Scientist: The target is the molybdopterin synthase sulfur carrier subunit from an Actinomycetes bacterium: MQQVQVHLFAGARATSSDVIEVSPGTLTSVLEQCIAKYPSLSQAIPQCAYLVNGLTCGDMEQEISAGSRVDVLPRFAGGA

The starting binder is a nanobody, numbered sequentially along its chain: EVQLVESGGGLVQPGGSLRLSCAASDYISRFFLMGWYRQAPGKGREFVAAILKGGTLVYADSVKGRFTISRDNSKNTVYLQMNSLRAEDTAVYYCAAFRVSSPGKSYWGQGTQVTVSS

The two are predicted to dock like this:
């Protein structure tokens, strides 16, 4: 069963790995799984922007299919 | 604007218990995460416990088995039950709430002092 790959920018990392693999689900569930694996991300992740397969996603209820890539990026690096 | 107000801090002996409350001025069901962070004098702020929108509970290793986070959506309040308190738990405890929409937003309370001393 393929998973969702979550790619973290360096400032959000709590591990030696840039990638967290989690089960498919809503974007909310994907982020929750990341925090469940690495609780130190609890403050950083909510303040980021998210790309789903390269496209900005603001819909937290969007279903993220198996094999998808989610990028978690610093908001201040790309935004107002 | 969302405001968070902590209460329940105080002075307690080692092995004692305290229950912290965090009352929110908006529906707590709207946040991605609500939780507790603490800061001891001369140290950085550290994560303590959180409850995620989906109901998942997350704890720092140093408090697992001793602290319990819970919420009451009807009262817009999150609780931290702290048992078996130790001197190293002494800190200002902050309630925080986070949204993850665009843009994401964080809200912080003013803090409540917890002191564990004999």
């Amino acid at each position: 069963m393929q998973q969702v790959q979550v790619h973290l920018f360096a400032g959000a990392r709590a591990t030696s790995s840039d990638v967290i693999e989690v089960s498919p689900g809503t974007l909310t569930s994907v982020l929750e799984q990341c925090i469940a694996k690495y609780p130190s991300l609890s403050q950083a992740i909510p303040q980021c922007a998210y790309l789903v397969n390269g496209l900005t996603c603001g819909d937290m209820e969007q279903e993220i299919s198996a094999g998808s890539r989610v990028d978690v990026l610093p908001r201040f690096a790309g935004g107002a | 604007e969302v405001q968070l107000v902590e209460s329940g801090g105080g002075l307690v002996q080692p092995g004692g218990s305290l229950r912290l409350s965090c009352a929110a001025s908006d529906y707590i069901s709207r946040f991605f995460l609500m939780g507790w962070y603490r800061q001891a004098p001369g140290k950085g702020r550290e994560f303590v416990a959180a409850i995620l929108k989906g109901g998942t509970l997350v704890y720092a290793d140093s408090v697992k088995g001793r602290f319990t986070i819970s919420r009451d959506n009807s009262k817009n309040t999150v609780y931290l039950q702290m048992n078996s308190l130790r001197a190293e738990d002494t800190a200002v405890y902050y309630c925080a709430a986070f949204r993850v929409s665009s843009p994401g937003k964080s809200y912080w309370g003013q803090g409540t002092q917890v002191t564990v001393s004999s």

Colleague: All structures and outcomes here are computed predictions rather than experimental measurements.

Scientist: How does the first candidate, p.Val100Tyr + p.Ser102Glu in CDR3, fare?

Colleague: It is predicted to be deleterious. It adds a large aromatic ring and a negative charge to the loop, but neither it nor the starting nanobody can be placed reliably on the target, so contacts cannot explain the loss. The starting sequence remains the working design.

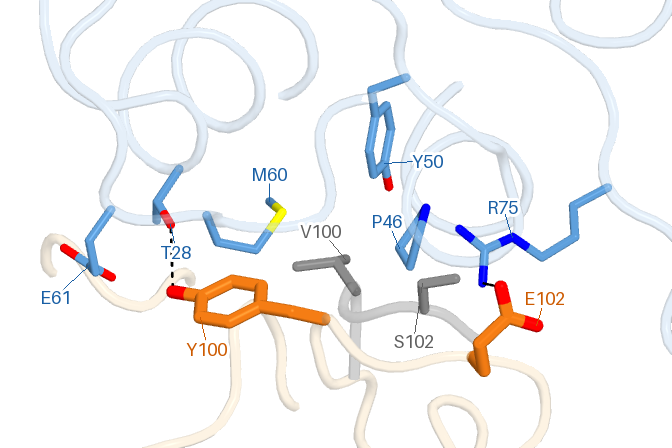
Close-up of p.Val100Tyr + p.Ser102Glu, with old side chains gray, new ones orange and target residues, including Pro46, Tyr50, Met60 and Arg75, blue. The close-ups each come from a single predicted structure, whose polar contacts are dashed; only those that persist from model to model count as bonds in the text.

Scientist: What about p.Leu33Phe in CDR1?

Colleague: Predicted binding is reduced. The side chain stays hydrophobic while becoming larger and flatter, and the binder's position remains uncertain.

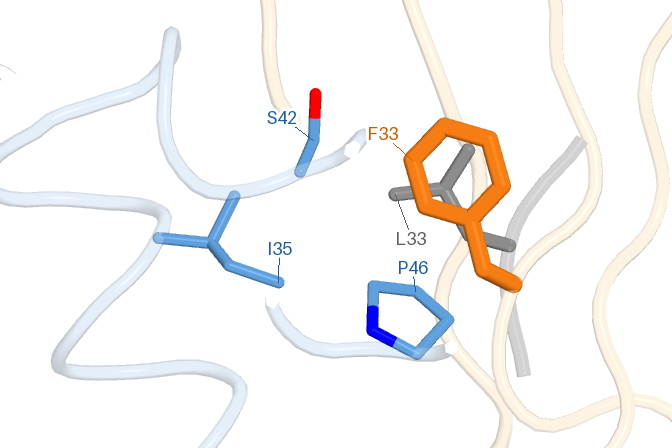
The p.Leu33Phe mutation with target Ile35, Ser42 and Pro46.

Scientist: And p.Leu33Tyr at the same position?

Colleague: That is also a predicted loss. Tyrosine offers a hydroxyl for hydrogen bonding, but no dependable binding mode emerges, so leucine stays.

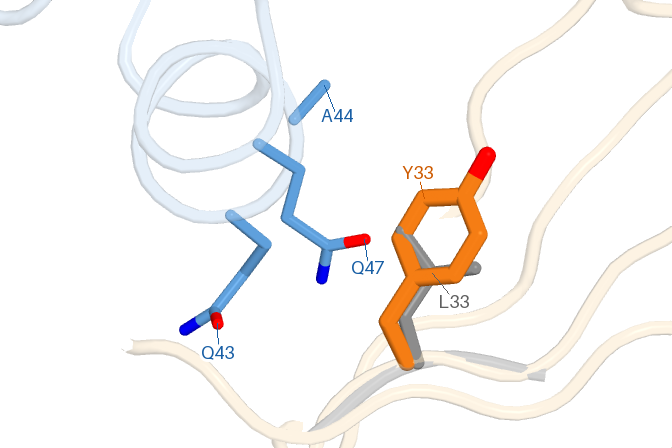
The p.Leu33Tyr mutation with target Gln43, Ala44 and Gln47, the old binder overlaid on the new pose.

Scientist: What comes of p.Leu33Glu + p.Pro103Arg?

Colleague: The pair is predicted to be deleterious. It puts an acid in CDR1 and swaps a rigid CDR3 proline for a flexible, positive residue. With the placement still unresolved, I cannot say which does the harm.

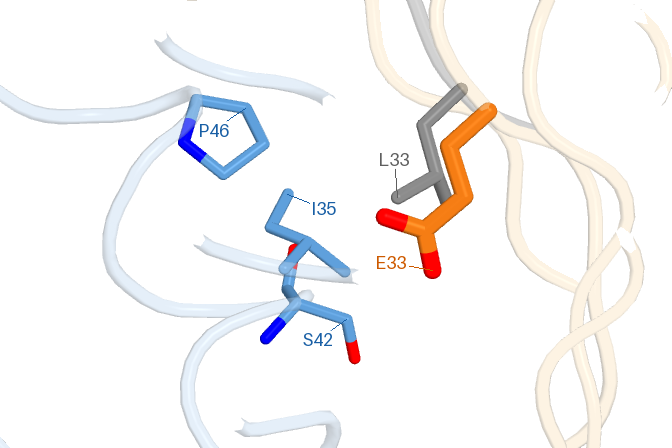
Close-up of p.Leu33Glu with target Ile35, Ser42 and Pro46.

Scientist: How about p.Phe32Thr, also in CDR1?

Colleague: It gives a predicted loss. Small, polar threonine offers much less hydrophobic surface than phenylalanine, though there is no trustworthy complex to show whether that is the cause.

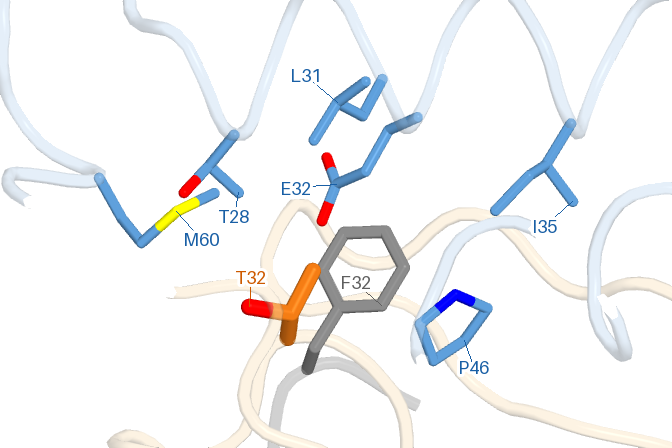
The p.Phe32Thr mutation amid target residues including Leu31, Glu32, Ile35 and Pro46.

Scientist: In CDR2, what does p.Leu52Val do?

Colleague: It reduces predicted binding. Valine is shorter and branches closer to the backbone, but neither version has reliable contacts to compare. The working design is still the starting sequence.

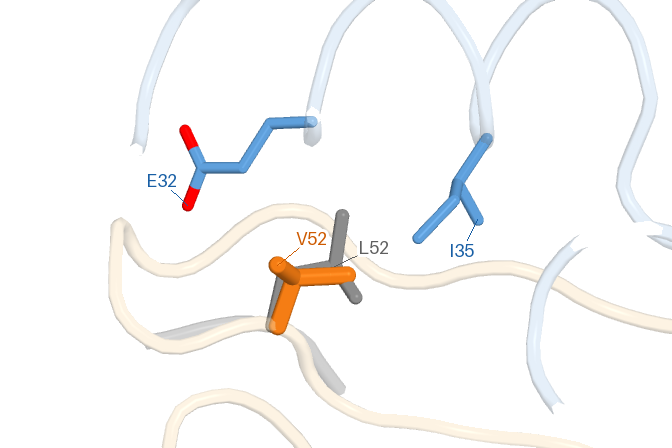
Close-up of p.Leu52Val with target Glu32 and Ile35.

Scientist: What happens with p.Gly104Pro in CDR3?

Colleague: Predicted binding is greatly improved. The nanobody now takes a well-defined position, with its Pro104 resting against target Gln47 and Arg75. Glycine allows many backbone shapes, whereas proline's ring restricts the backbone and supplies a small packing surface. It may therefore hold CDR3 in a shape that suits the target. This becomes the working design.

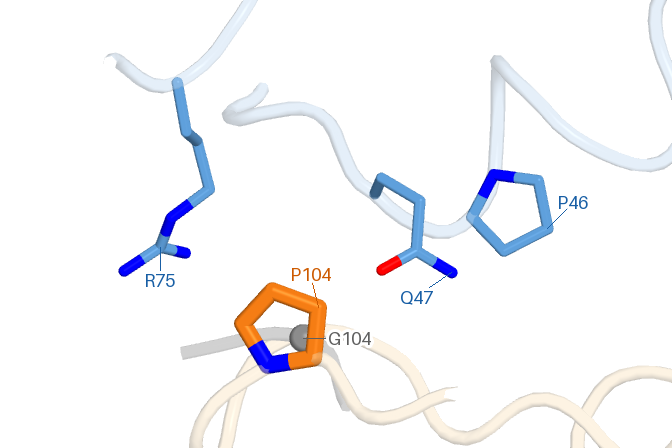
The p.Gly104Pro mutation with target Pro46, Gln47 and Arg75.

Scientist: From there, what about p.Lys53Gly + p.Pro104Ile, in CDR2 and CDR3?

Colleague: The modelled interface deteriorates. Binder Lys53 only grazes target Glu32, while Gly53 makes a backbone hydrogen bond to it. Ile104 trades proline's partners, target Gln47 and Arg75, for Pro46, Tyr50 and Met60, and binder Ser102 gains a hydrogen bond to the backbone of target Gly58. However, binder Phe98 and Trp108 lose their packing against target Gln43, and binder Val100 loses target Pro46. The rearrangement seems to cost more than it brings, and neither mutation is kept.

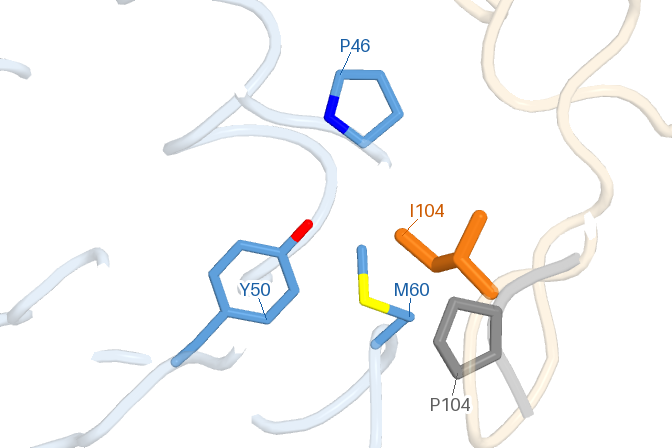
The p.Pro104Ile mutation with target Pro46, Tyr50 and Met60, the old binder overlaid on the new pose.

Scientist: How does p.Met34Ile + p.Val100Ala turn out?

Colleague: It is a large predicted loss. In the working design, Met34 of CDR1 makes no consistent contact with the target, while Val100 sits against target Pro46 and Met60. The candidate no longer has a defined placement. Alanine may weaken that hydrophobic contact and isoleucine may disturb the nanobody's own packing, but this pair cannot separate the effects.

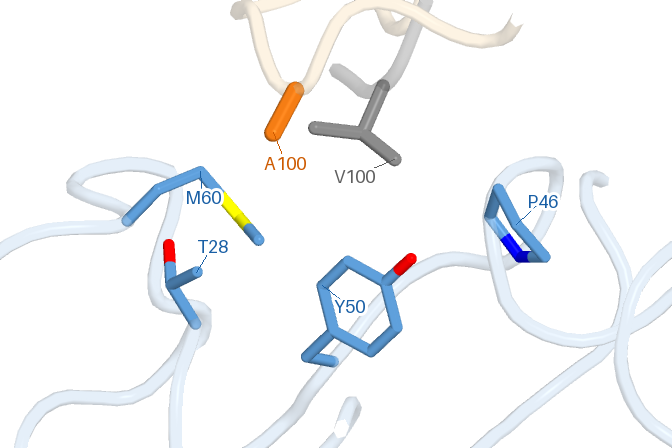
Close-up of p.Val100Ala with target Thr28, Pro46, Tyr50 and Met60.

Scientist: And p.Ser101Gly, one step along CDR3?

Colleague: It is predicted to be beneficial and joins the working design. Ser101 only brushes target Gly58, Met60 and Arg75, and Gly101 keeps just a faint contact with that arginine, so contacts do not explain the gain. Glycine may permit a turn that is less comfortable for serine.

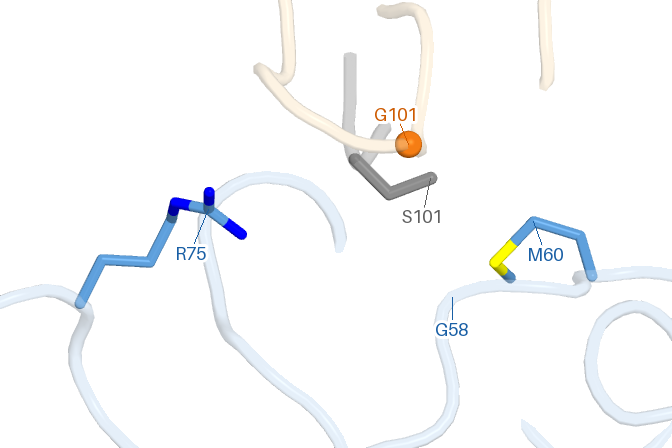
The p.Ser101Gly mutation with target Gly58, Met60 and Arg75.

Scientist: What about p.Phe98Val + p.Ser106Asn, toward either end of that loop?

Colleague: Predicted binding is sharply reduced. Binder Phe98 lies against target Gln43 and Pro46, and binder Ser106 hydrogen-bonds to target Gln47. With both replaced, the binding mode becomes uncertain. Valine lacks the ring's reach, and asparagine holds its polar atoms farther out than serine does, so either could be responsible.

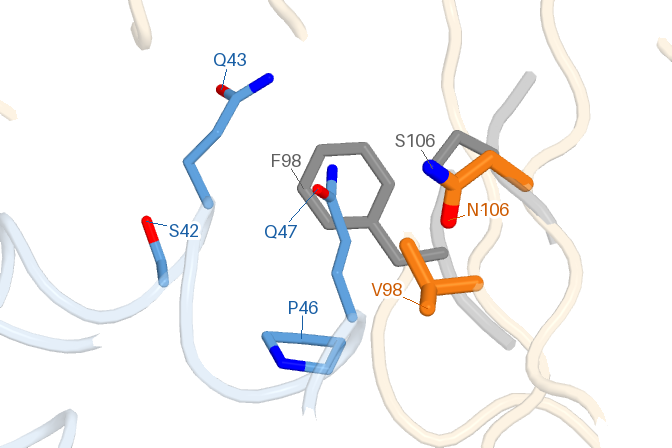
Close-up of p.Phe98Val + p.Ser106Asn with target Ser42, Gln43, Pro46 and Gln47.

Scientist: What does p.Val100Ala do on its own?

Colleague: It is predicted to be deleterious, so valine stays. Ala100 still meets target Pro46 and Met60, but with two fewer carbons it probably covers them less fully. The loss is milder than with p.Met34Ile alongside, which hints that the isoleucine contributes there, although the working design now also differs by Gly101.

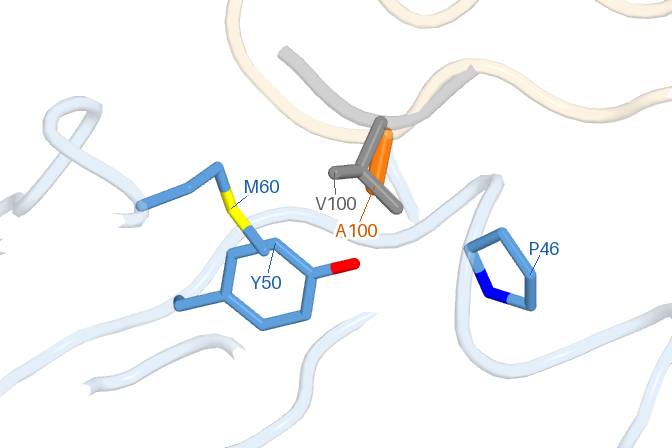
The p.Val100Ala mutation with target Pro46, Tyr50 and Met60.

Scientist: How does p.Val58Tyr + p.Val100Asn compare with the working design?

Colleague: The modelled interface deteriorates severely, leaving no reliable placement. Both valines cover nonpolar surface: Val58 in CDR2 meets target Ile35 and Pro39, and Val100 meets target Pro46 and Met60. Tyrosine may be too bulky for the first patch, and asparagine's amide may lack hydrogen-bond partners in the second.

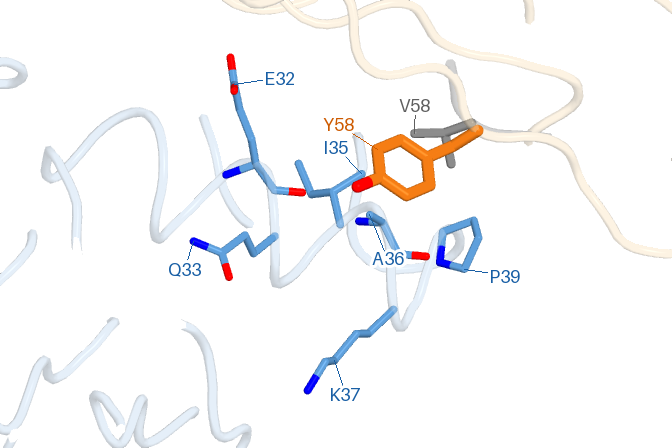
The p.Val58Tyr mutation with target residues including Ile35, Ala36 and Pro39, the variant overlaid on the earlier design's pose.

Scientist: And p.Gly54Asp + p.Phe98Tyr?

Colleague: That candidate is predicted to be strongly deleterious. The backbone of Gly54 in CDR2 hydrogen-bonds to target Glu32, and binder Phe98 covers target Gln43 and Pro46, but the mutated binder has no clear position. Aspartate could repel the glutamate, while tyrosine's hydroxyl could crowd the ring's site. Neither effect is isolated.

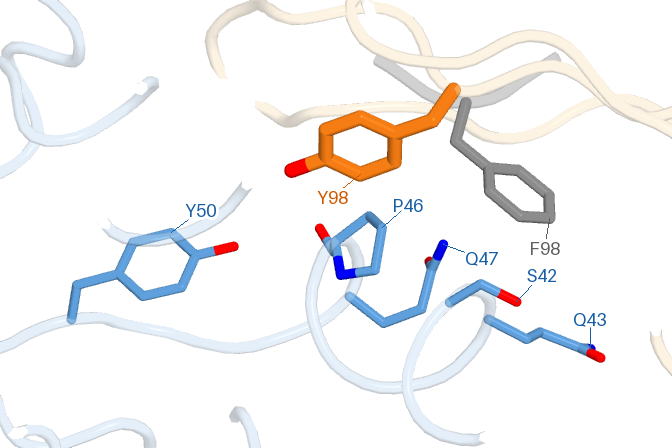
The p.Phe98Tyr mutation with target residues including Gln43, Pro46 and Tyr50, the variant overlaid on the earlier design's pose.

Scientist: Back in CDR1, what is the effect of p.Phe32Ile?

Colleague: A large predicted loss. The binder's Phe32 spans target Thr28, Leu31, Glu32, Ile35 and Pro46, and with isoleucine the complex is no longer well defined. Hydrophobicity alone seems insufficient. A need for the broad ring would also fit the earlier loss with threonine.

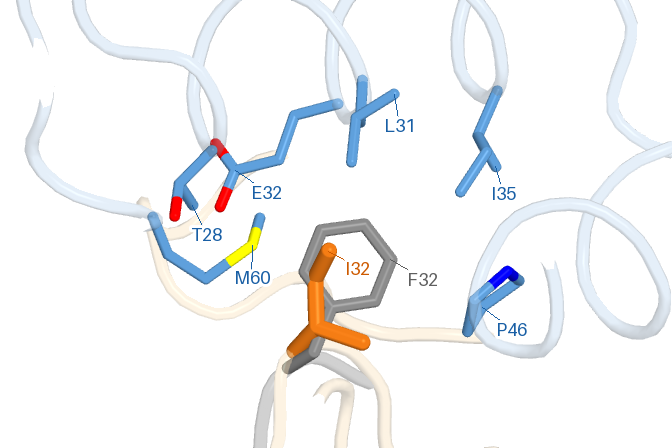
Close-up of p.Phe32Ile with target Thr28, Leu31, Glu32, Ile35, Pro46 and Met60.

Scientist: What about p.Phe98Thr alone?

Colleague: Predicted binding is greatly reduced. The ring that packs against target Gln43 and Pro46 is gone, and the binder's orientation becomes uncertain. This time the loss belongs to position 98 alone. Aromatic faces pack well against proline rings, and a short polar side chain probably cannot substitute. Phenylalanine stays.

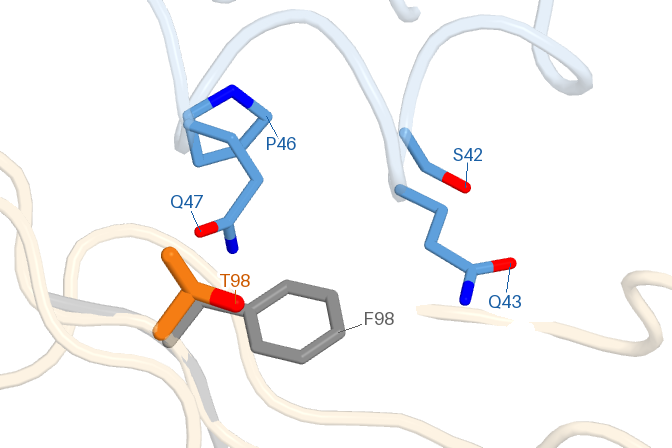
The p.Phe98Thr mutation with target Ser42, Gln43, Pro46 and Gln47.

Scientist: How does p.Arg99Val + p.Pro103Asp in CDR3 fare?

Colleague: It brings a predicted gain, and both mutations enter the working design. Before and after, position 99 only skims target Pro46 and position 103 only skims target Arg75. Binder Pro104 even loses its packing against target Gln47, so the contacts do not account for the result. Removing a positive charge and adding a negative one may suit a loop near target Arg75, but no salt bridge appears, and neither mutation can be credited alone.

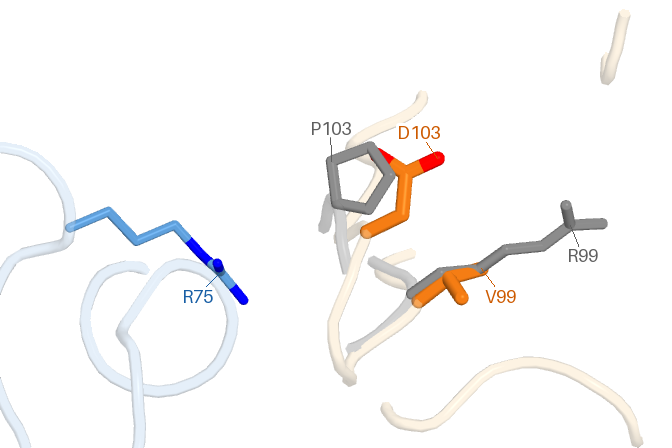
Close-up of p.Arg99Val + p.Pro103Asp with target Arg75.

Scientist: And p.Gly54Ser + p.Ser102Tyr, in CDR2 and CDR3?

Colleague: The modelled interface improves, and both are kept. Ser54 retains glycine's backbone hydrogen bond to target Glu32 and adds one from its hydroxyl, a natural partner for a carboxylate. Where Ser102 hardly reaches target Gly58 and Arg75, Tyr102 lies against the target loop at Cys57 and Gly58 and hydrogen-bonds to that glycine's backbone. Both changes plausibly help, though their shares are unknown.

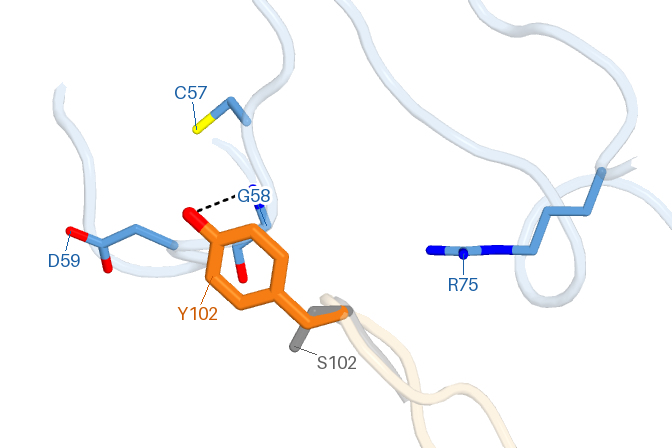
The p.Ser102Tyr mutation with target Cys57, Gly58, Asp59 and Arg75.

Scientist: Which design comes out best overall?

Colleague: The one carrying p.Gly54Ser + p.Arg99Val + p.Ser101Gly + p.Ser102Tyr + p.Pro103Asp + p.Gly104Pro. Its interface is confidently modelled, and its predicted binding is far better than that of the start: EVQLVESGGGLVQPGGSLRLSCAASDYISRFFLMGWYRQAPGKGREFVAAILKSGTLVYADSVKGRFTISRDNSKNTVYLQMNSLRAEDTAVYYCAAFVVGYDPKSYWGQGTQVTVSS

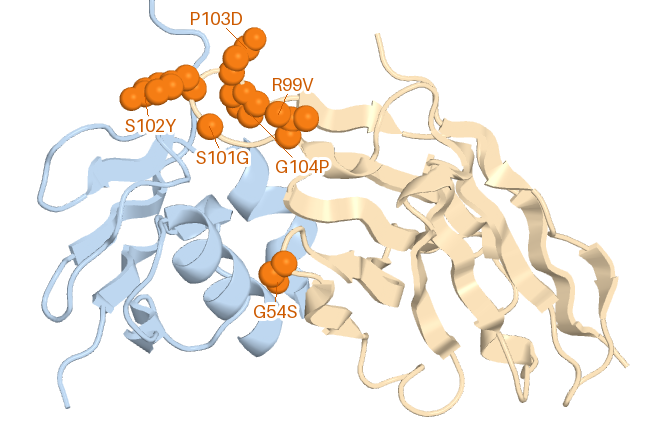
The whole final complex, with the target pale blue, the binder pale orange and side chains that differ from the start as orange spheres.

Scientist: So what does this target want from a binder?

Colleague: The predictions favor hydrophobic cover around target Pro46. Binder Phe32 links it to the helical surface from target Thr28 to Ile35, binder Phe98 links it to target Gln43, and binder Val100 links it to target Met60. Around these, binder Leu33, Val58 and the framework residues Tyr37, Phe47 and Trp108 together cover target Pro39, Ser42 and Gln43, with the tyrosine hydrogen-bonding to the serine.

At target Glu32, they favor neutral hydrogen-bond donors from CDR2: the backbones of Lys53 and Ser54 and the serine's hydroxyl, with Leu52 packed alongside. In CDR3, they favor proline at 104 against target Arg75, and glycine at 101, whose backbone hydrogen-bonds to that arginine in the final model. Tyrosine at 102 and a less positive loop also look favorable, though, like Ser54, they are supported only by paired mutations.

The predictions argue against shrinking binder Phe32, Leu52, Phe98 or Val100, or putting phenylalanine or tyrosine at 33. Less certainly, because the evidence comes from pairs, they disfavor an acid at 54, bulk at 58, a polar residue at 100 and giving up the proline at 104.